User: The target is small ribosomal subunit protein uS5c from Ochrophyta.

Target sequence: MVQEKNTNRNNNRANTNWVRKVVKVRRITKVVKGGKKLRFGALVIIGNEKGLVGVGVGKADDVVEAVKKAANDGRRNLIMVPLTKTFSIPHVSTGQFGASNVLLKPASAGSGVIAGGSVRTLLEAAGVQNIMAKQLGSNNLLNNARATVCALQALKTLK

Starting minibinder: SSEEEYYLRMVEGLSKDELKEIILNQVENRYGKEAVKRIKEELKHIKSKLNLMRLLVRVMQGKDTFEQIIELAKELQ

The predicted pose of the binder on its target:
Amino acid sequence: MVQEKNTNRNNNRANTNWVRKVVKVRRITKVVKGGKKLRFGALVIIGNEKGLVGVGVGKADDVVEAVKKAANDGRRNLIMVPLTKTFSIPHVSTGQFGASNVLLKPASAGSGVIAGGSVRTLLEAAGVQNIMAKQLGSNNLLNNARATVCALQALKTLK
Amino acid sequence: SSEEEYYLRMVEGLSKDELKEIILNQVENRYGKEAVKRIKEELKHIKSKLNLMRLLVRVMQGKDTFEQIIELAKELQ
């Protein structure tokens, strides 16, 4: 089915396809006065595939609310990734968060996104198409996503 | 410049409302809640989507003081 296109050429109209990826949902048992209460935590990555990306977390009494809160958190914490002409990064970078350590290396056109877990999801949401990433520490999904953000924020802008 | 045009493409598809929302969030994160109150007043007077995009890119680059950002917002009205 042909979708309506170009309706967002007006100055007041949005034409952004926000990617929202739920990376993880977990159950949280909270001990309160009177017993136990189940809550949910969500890790969400949001991006526009054009250089904007954010990592968000949220907690709520149900999954849908937790995901919504996480998406909103990600939108509050957007970063701008300096993509090259080949949709890679300009130079090697590393990032650390907690016990996680992520190494990012530029890759030539056609290489694809060579990454796993939350690192891959984040890079794809940012619009990176050619990159190599290596996780050098913990396998924690949230900490690896945050370490990747740190590595991306350390990139020098294009000349 | 080609550098400015490049960064403008990253935010090109956002609506005026989305641009204002992101500007406020970025200003809060970098400069604090009092800065948000000040920039929010100036945003009411920026009519052009292109000028909102210029302001957002400048804030996200993180190289300016808040006083430079507020001055730019006034110039873009």

Reply: All structures and binding effects here are computed rather than measured, so experiments might show something different.

User: What does Y7Q do in the binder's first helix?

Reply: Predicted binding stays about the same. Tyr7 rests against the target's Met80 and Thr157 and hydrogen-bonds to its Leu158 backbone, whereas glutamine only grazes the first two. The binder's Met10 meanwhile gains contact with target Pro82. The ring seems dispensable, but with nothing gained overall, the starting design remains the current lead.

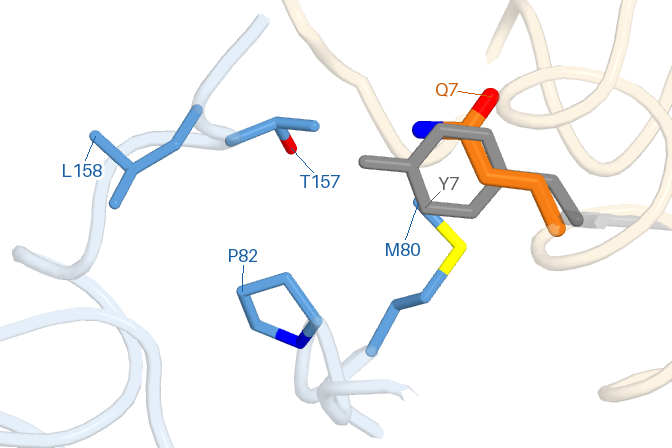
Y7Q beside target Met80, Pro82, Thr157 and Leu158, with the old side chain gray, the new one orange and the target's residues blue. Each close-up shows one of several predicted models, with close polar atoms joined by dashes; the text counts only contacts that most of the models share.

User: And L14M, in the loop after that helix?

Reply: The modelled interface is about as good as before. Methionine lies against the target's Trp18 as leucine does, so either aliphatic chain appears to serve. The binder's Ser15 and Asp17 pick up contacts with target Asn12 to no clear benefit, and Leu14 stays.

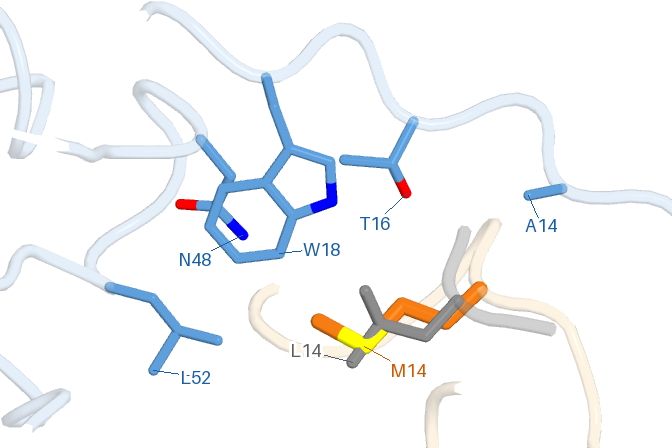
L14M with target Thr16, Trp18, Asn48 and Leu52.

User: How does M60W fare in the fourth helix?

Reply: It is a far poorer predicted binder. Met60 nestles among the target's Leu52, Leu78, Ile79 and Met80. Tryptophan keeps only Met80 of these, touching Pro82 and Thr157 instead. The binder shifts, and its Asn25 and Asn29 each lose a contact with target Arg76. The rigid indole probably cannot fit where the flexible methionine does.

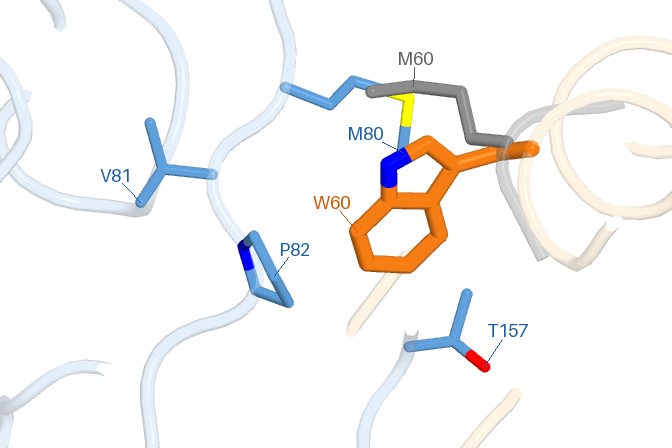
M60W with target Met80, Val81, Pro82 and Thr157, the old binder laid onto the new pose.

User: What about E28V in the second helix?

Reply: The modelled interface deteriorates sharply. Glu28 forms a salt bridge with the target's Arg76, while the short, uncharged valine finds no lasting partner. Backbone groups of target Arg76 and Leu158 also lose their hydrogen bonds from binder Asn29 and Tyr7. The charge pair likely helps hold this helix in place.

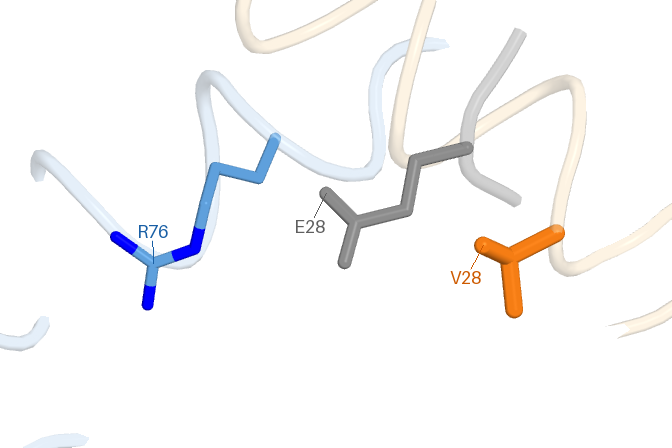
E28V with target Arg76.

User: What happens with E3L, near the binder's N-terminus?

Reply: It is predicted to bind about equally well. Glu3 only brushes the target's Thr157, Leu158 and Lys159. Leucine settles against Thr157, but binder Tyr7 loses its bond to target Leu158. The extra nonpolar contact brings no net gain, so the mutation is not kept.

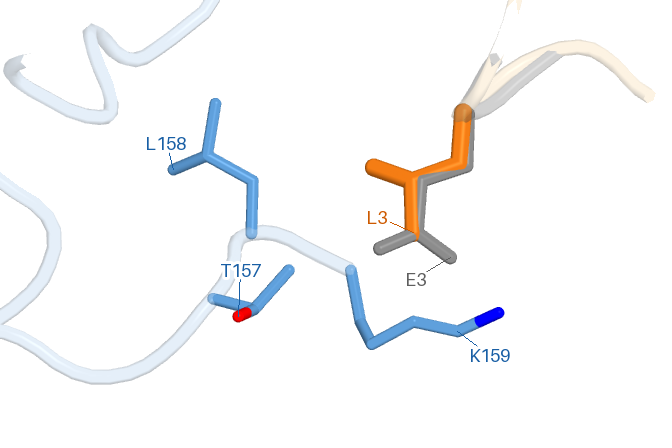
E3L with target Thr157, Leu158 and Lys159.

User: Does S15Q in the loop change anything?

Reply: The modelled interface holds roughly steady. Ser15 hardly reaches the target's Arg13, while the longer glutamine lies against target Asn15 and hydrogen-bonds to it. Binder Tyr7 again lets go of target Leu158. An exposed polar bond may add little because water competes for both partners. Serine stays.

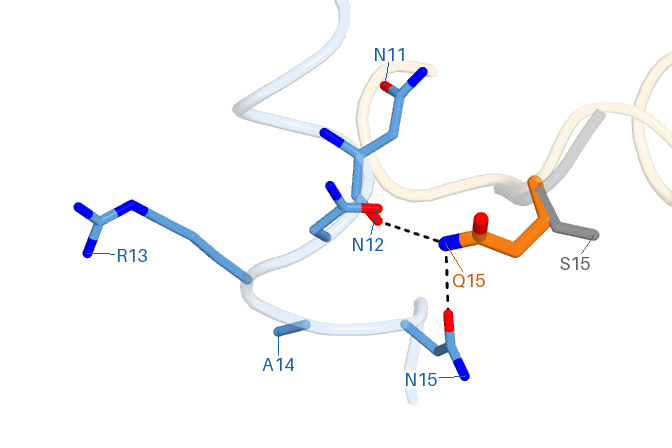
S15Q with target Asn12, Arg13, Ala14 and Asn15.

User: Back in the first helix, what does M10F do?

Reply: The design is predicted to bind much worse. Met10 sits against the target's Lys50, Gly51 and Met80, and its backbone hydrogen-bonds to target Asn48. Phenylalanine keeps most of this but exchanges Gly51 for Leu83. New contacts from binder Glu3 and Tyr7 to target Thr157 and Pro82 do not compensate. The ring may be the wrong shape to tuck in beside Gly51.

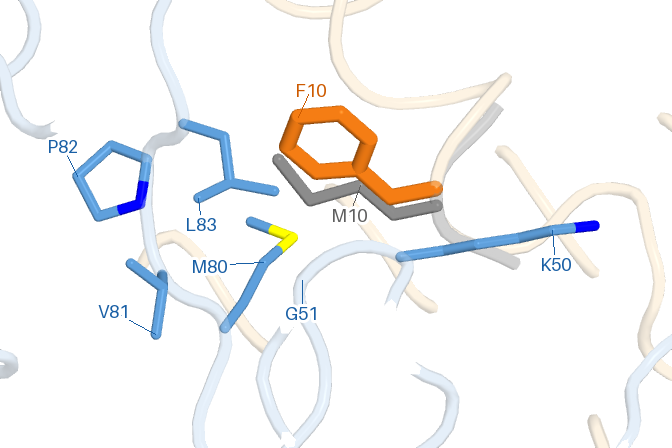
M10F with target Lys50, Gly51, Met80 and Leu83.

User: And N25K in the second helix?

Reply: This step yields a much poorer predicted binder. Asn25 both touches the target's Arg76 and hydrogen-bonds to it; lysine keeps only the touch. The pose moves, and although binder Glu21 now forms a salt bridge with Arg76, Asn29 loses its bond to that residue's backbone and Met60 leaves target Leu52. Lysine's positive group cannot accept a hydrogen bond and plausibly repels the arginine.

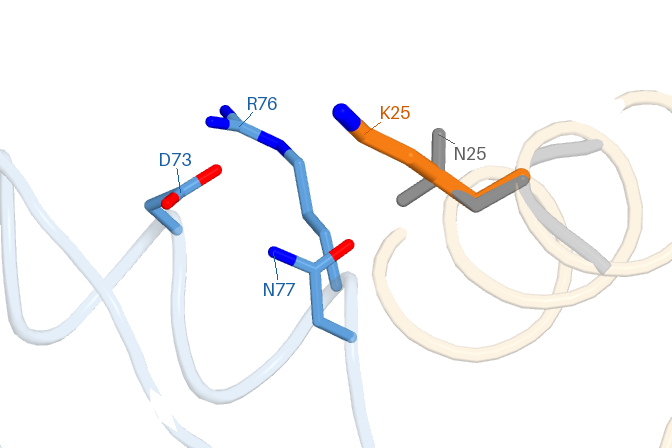
N25K with target Asp73, Arg76 and Asn77, the old binder laid onto the new pose.

User: What comes of K16V, at the start of that helix?

Reply: Predicted binding is essentially unchanged, and the current lead stands. Neither lysine nor valine holds a lasting contact with the target. The bond from binder Tyr7 to target Leu158 disappears once more without an evident penalty, which suggests it matters little.

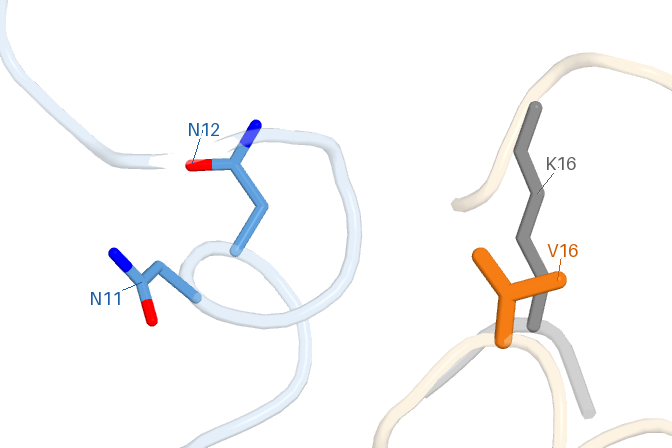
K16V with target Asn11 and Asn12.

User: How about I22F, further along the helix?

Reply: It is predicted to bind far worse. Ile22 makes a hydrophobic contact with the target's Leu78. With phenylalanine, the binder cannot be placed reliably, so there are no trustworthy new contacts to compare. Crowding by the larger ring is a possible cause, but only a guess.

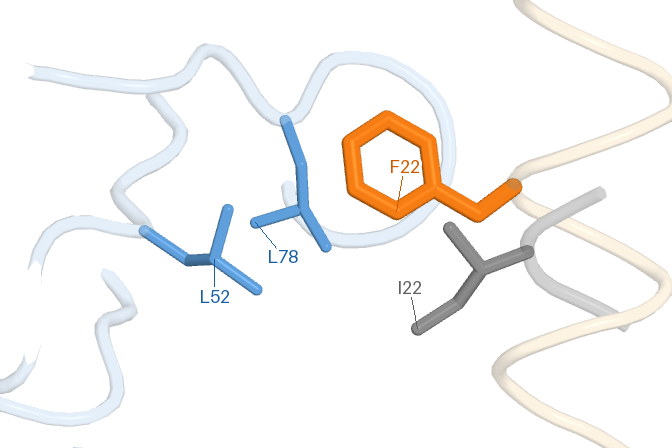
I22F with target Leu52 and Leu78.

User: What does N29Q do?

Reply: The modelled interface deteriorates greatly. Asn29 hydrogen-bonds to the backbone of the target's Arg76, whereas glutamine bonds to target Asn77 instead. The amide is the same but sits one carbon further out, so exact reach seems to matter here.

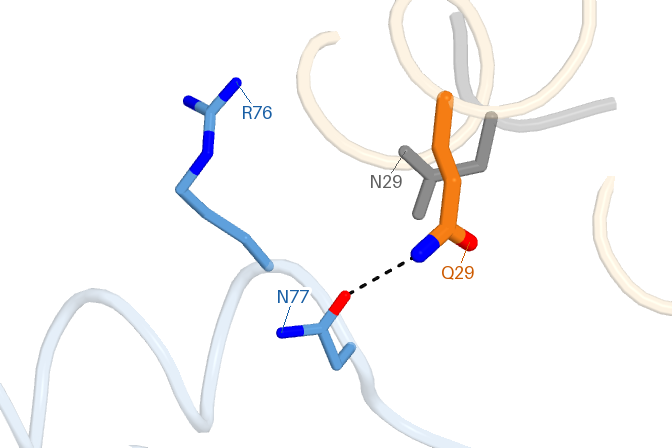
N29Q with target Arg76 and Asn77.

User: Returning to the loop, what about L14F?

Reply: Phenylalanine makes this a far poorer predicted binder. It keeps leucine's contact with the target's Trp18 and even adds target Leu52, so the contacts do not explain the loss. Since methionine is tolerated, the site may accept an aliphatic chain more readily than a flat, bulky ring.

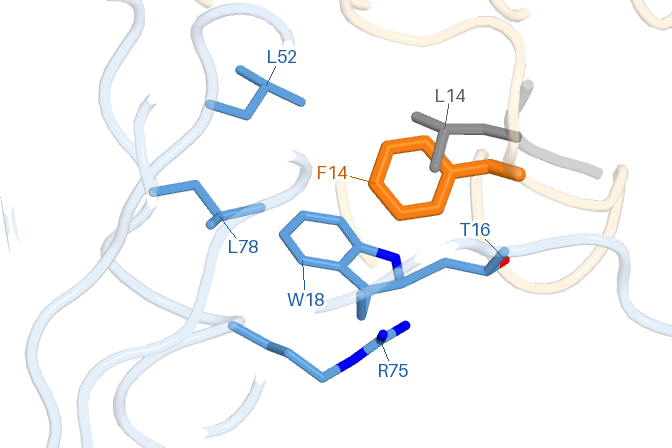
L14F with target Thr16, Trp18, Leu52 and Leu78.

User: And Y6I in the first helix?

Reply: The modelled interface improves, and this becomes the current lead. Tyr6 hydrogen-bonds to the backbone of the target's Leu83, which isoleucine merely skims. Binder Tyr7 also loses its bond to target Leu158. In exchange, binder Met10 gains target Val81 and Pro82, and Glu3 rests on target Thr157. The smaller side chain may let the helix settle more snugly, outweighing the lost bonds.

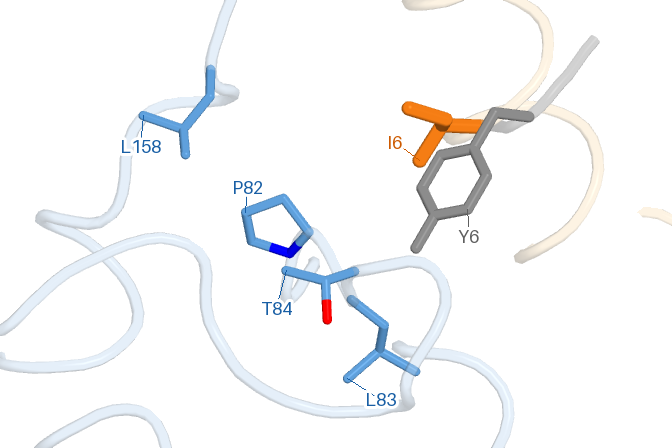
Y6I with target Pro82, Leu83, Thr84 and Leu158.

User: With Ile6 in place, how does V57L in the fourth helix fare?

Reply: It is predicted to bind worse than the current lead, so Val57 stays. Both valine and leucine only graze the target's Met80, and the contacts offer no explanation for the drop.

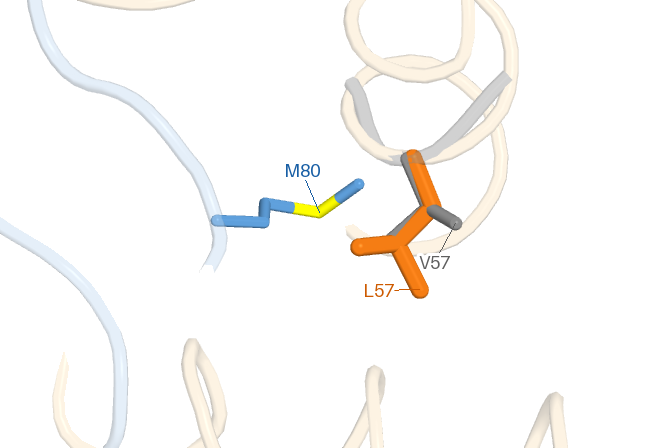
V57L with target Met80.

User: What does M10N do?

Reply: The result is a better predicted binder and becomes the current lead, carrying Ile6 and Asn10. Methionine lies against the target's Lys50, Gly51, Met80, Val81 and Pro82. Asparagine keeps Gly51 and the backbone bond to target Asn48, touches Leu52, and hydrogen-bonds to the backbones of Lys50 and Val81. Binder Glu12 also gains a backbone bond to target Lys50, and Val57 closes on target Met80. The small amide appears to bridge two target loops, satisfying backbone groups that methionine can only cover.

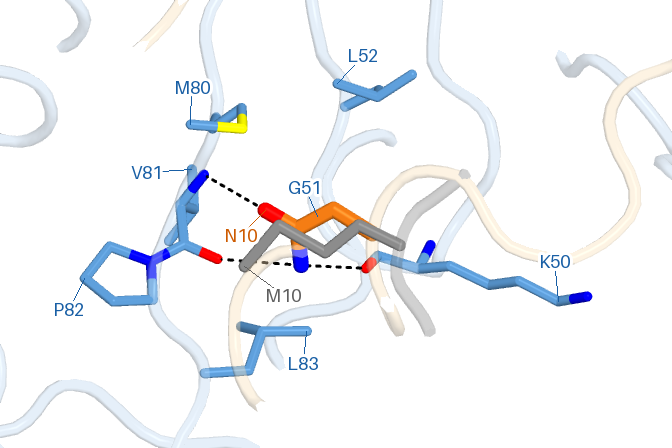
M10N with target Lys50, Gly51, Leu52, Met80 and Val81.

User: What happens with N10D at the same position?

Reply: The design is predicted to bind much worse. Asn10's bonds to the target's Lys50 and Val81 backbones have nothing dependable to be compared with, because the aspartate variant's placement is uncertain. Aspartate is nearly the same shape, but it is charged and its side chain cannot donate hydrogen bonds, either of which could be costly against backbone carbonyls.

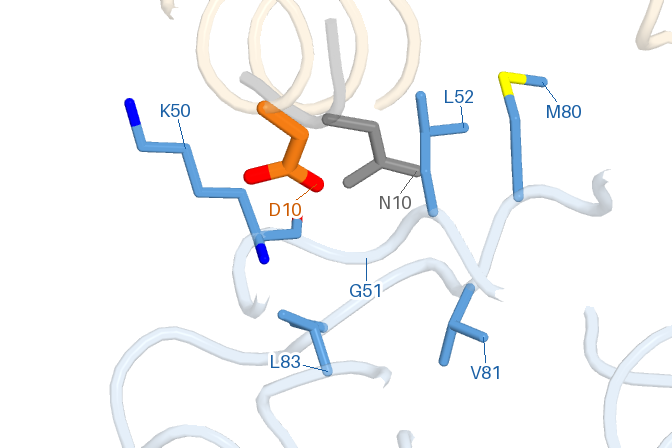
N10D with target Lys50, Gly51, Leu52 and Val81, the variant laid onto the earlier design's pose.

User: And N10L?

Reply: Here the modelled interface deteriorates steeply. Leucine touches only the target's Met80, giving up Asn10's bonds to Asn48, Lys50 and Val81. Binder Ile6 also loses target Pro82, and Glu12 its bond to target Lys50. Like phenylalanine, leucine misses Gly51, which methionine and asparagine both reach. The site seems to reward a close fit there, ideally with a neutral amide.

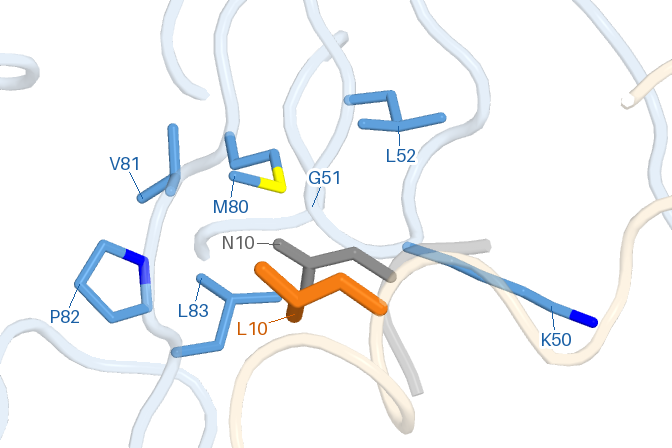
N10L with target Lys50, Gly51, Met80 and Val81.

User: What about M60N in the fourth helix?

Reply: It is a much poorer predicted binder. Methionine's packing against the target's Leu52, Leu78, Ile79 and Met80 gives way to a hydrogen bond with the Met80 backbone, and the binder adopts a different pose. Taken with the tryptophan result, this suggests the patch needs a side chain that is both nonpolar and pliable.

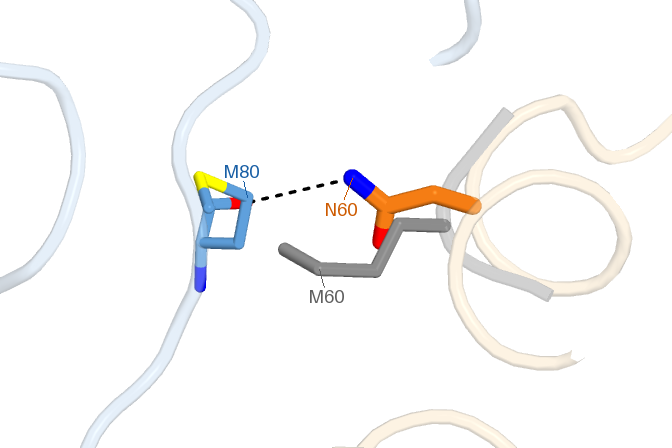
M60N with target Met80, the old binder laid onto the new pose.

User: How does K16E fare?

Reply: The modelled interface neither improves nor deteriorates appreciably. In the current lead, Lys16 leans on the target's Asn12, while glutamate makes no lasting contact. As with valine, the position seems to contribute little, even with its charge reversed. Lysine stays.

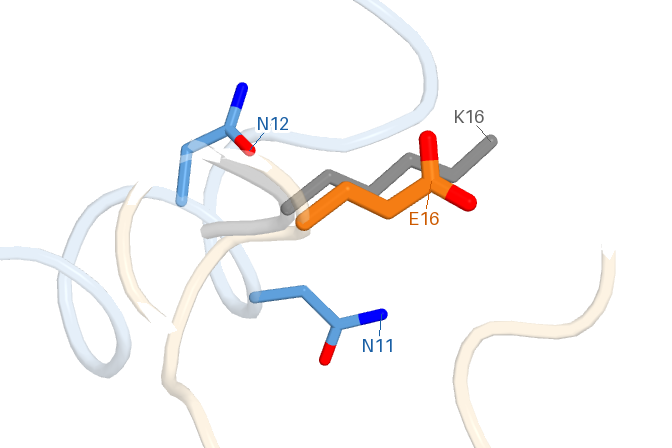
K16E with target Asn11 and Asn12.

User: Which design is best overall, and what does this target want from a binder?

Reply: The best carries Y6I and M10N. It is predicted to bind far better than the starting design, and its interface is modelled with confidence.

Final sequence: SSEEEIYLRNVEGLSKDELKEIILNQVENRYGKEAVKRIKEELKHIKSKLNLMRLLVRVMQGKDTFEQIIELAKELQ

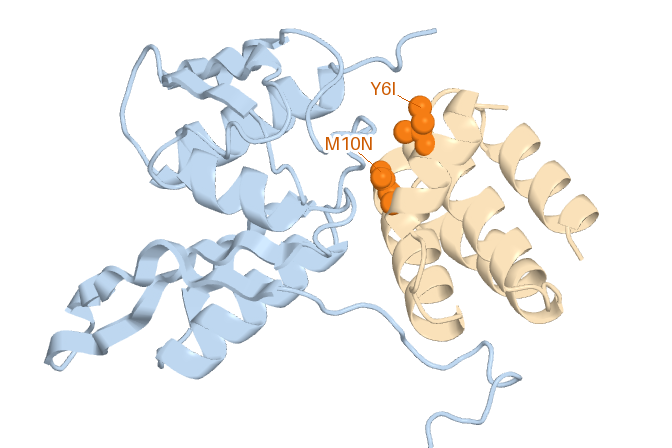
The whole final complex, with the target pale blue, the binder pale orange and the side chains that differ from the start as orange spheres.

The predictions favor a small, neutral amide at binder position 10, bonding to the target's Lys50 and Val81 backbones, and isoleucine over tyrosine at position 6, beside target Pro82.

They also favor aliphatic side chains on the target's hydrophobic surface: Met60 against Leu52 and Leu78 through Met80, Ile22 against Leu78, and leucine or methionine at 14 against Trp18. At 57, valine is preferred to leucine. Around the target's Arg76, they favor three polar binder residues: Glu28 for the salt bridge, with Asn25 and Asn29 for hydrogen bonds at the right reach.

Binder positions 3, 7, 15 and 16 tolerate the mutations tried, and an added contact alone does not ensure better predicted binding. The predictions argue against aromatic rings at 10, 14, 22 and 60, aspartate or leucine at 10, and a short polar side chain at 60. Near the target's Arg76, they disfavor adding positive charge at 25, removing the acid at 28 or lengthening the amide at 29.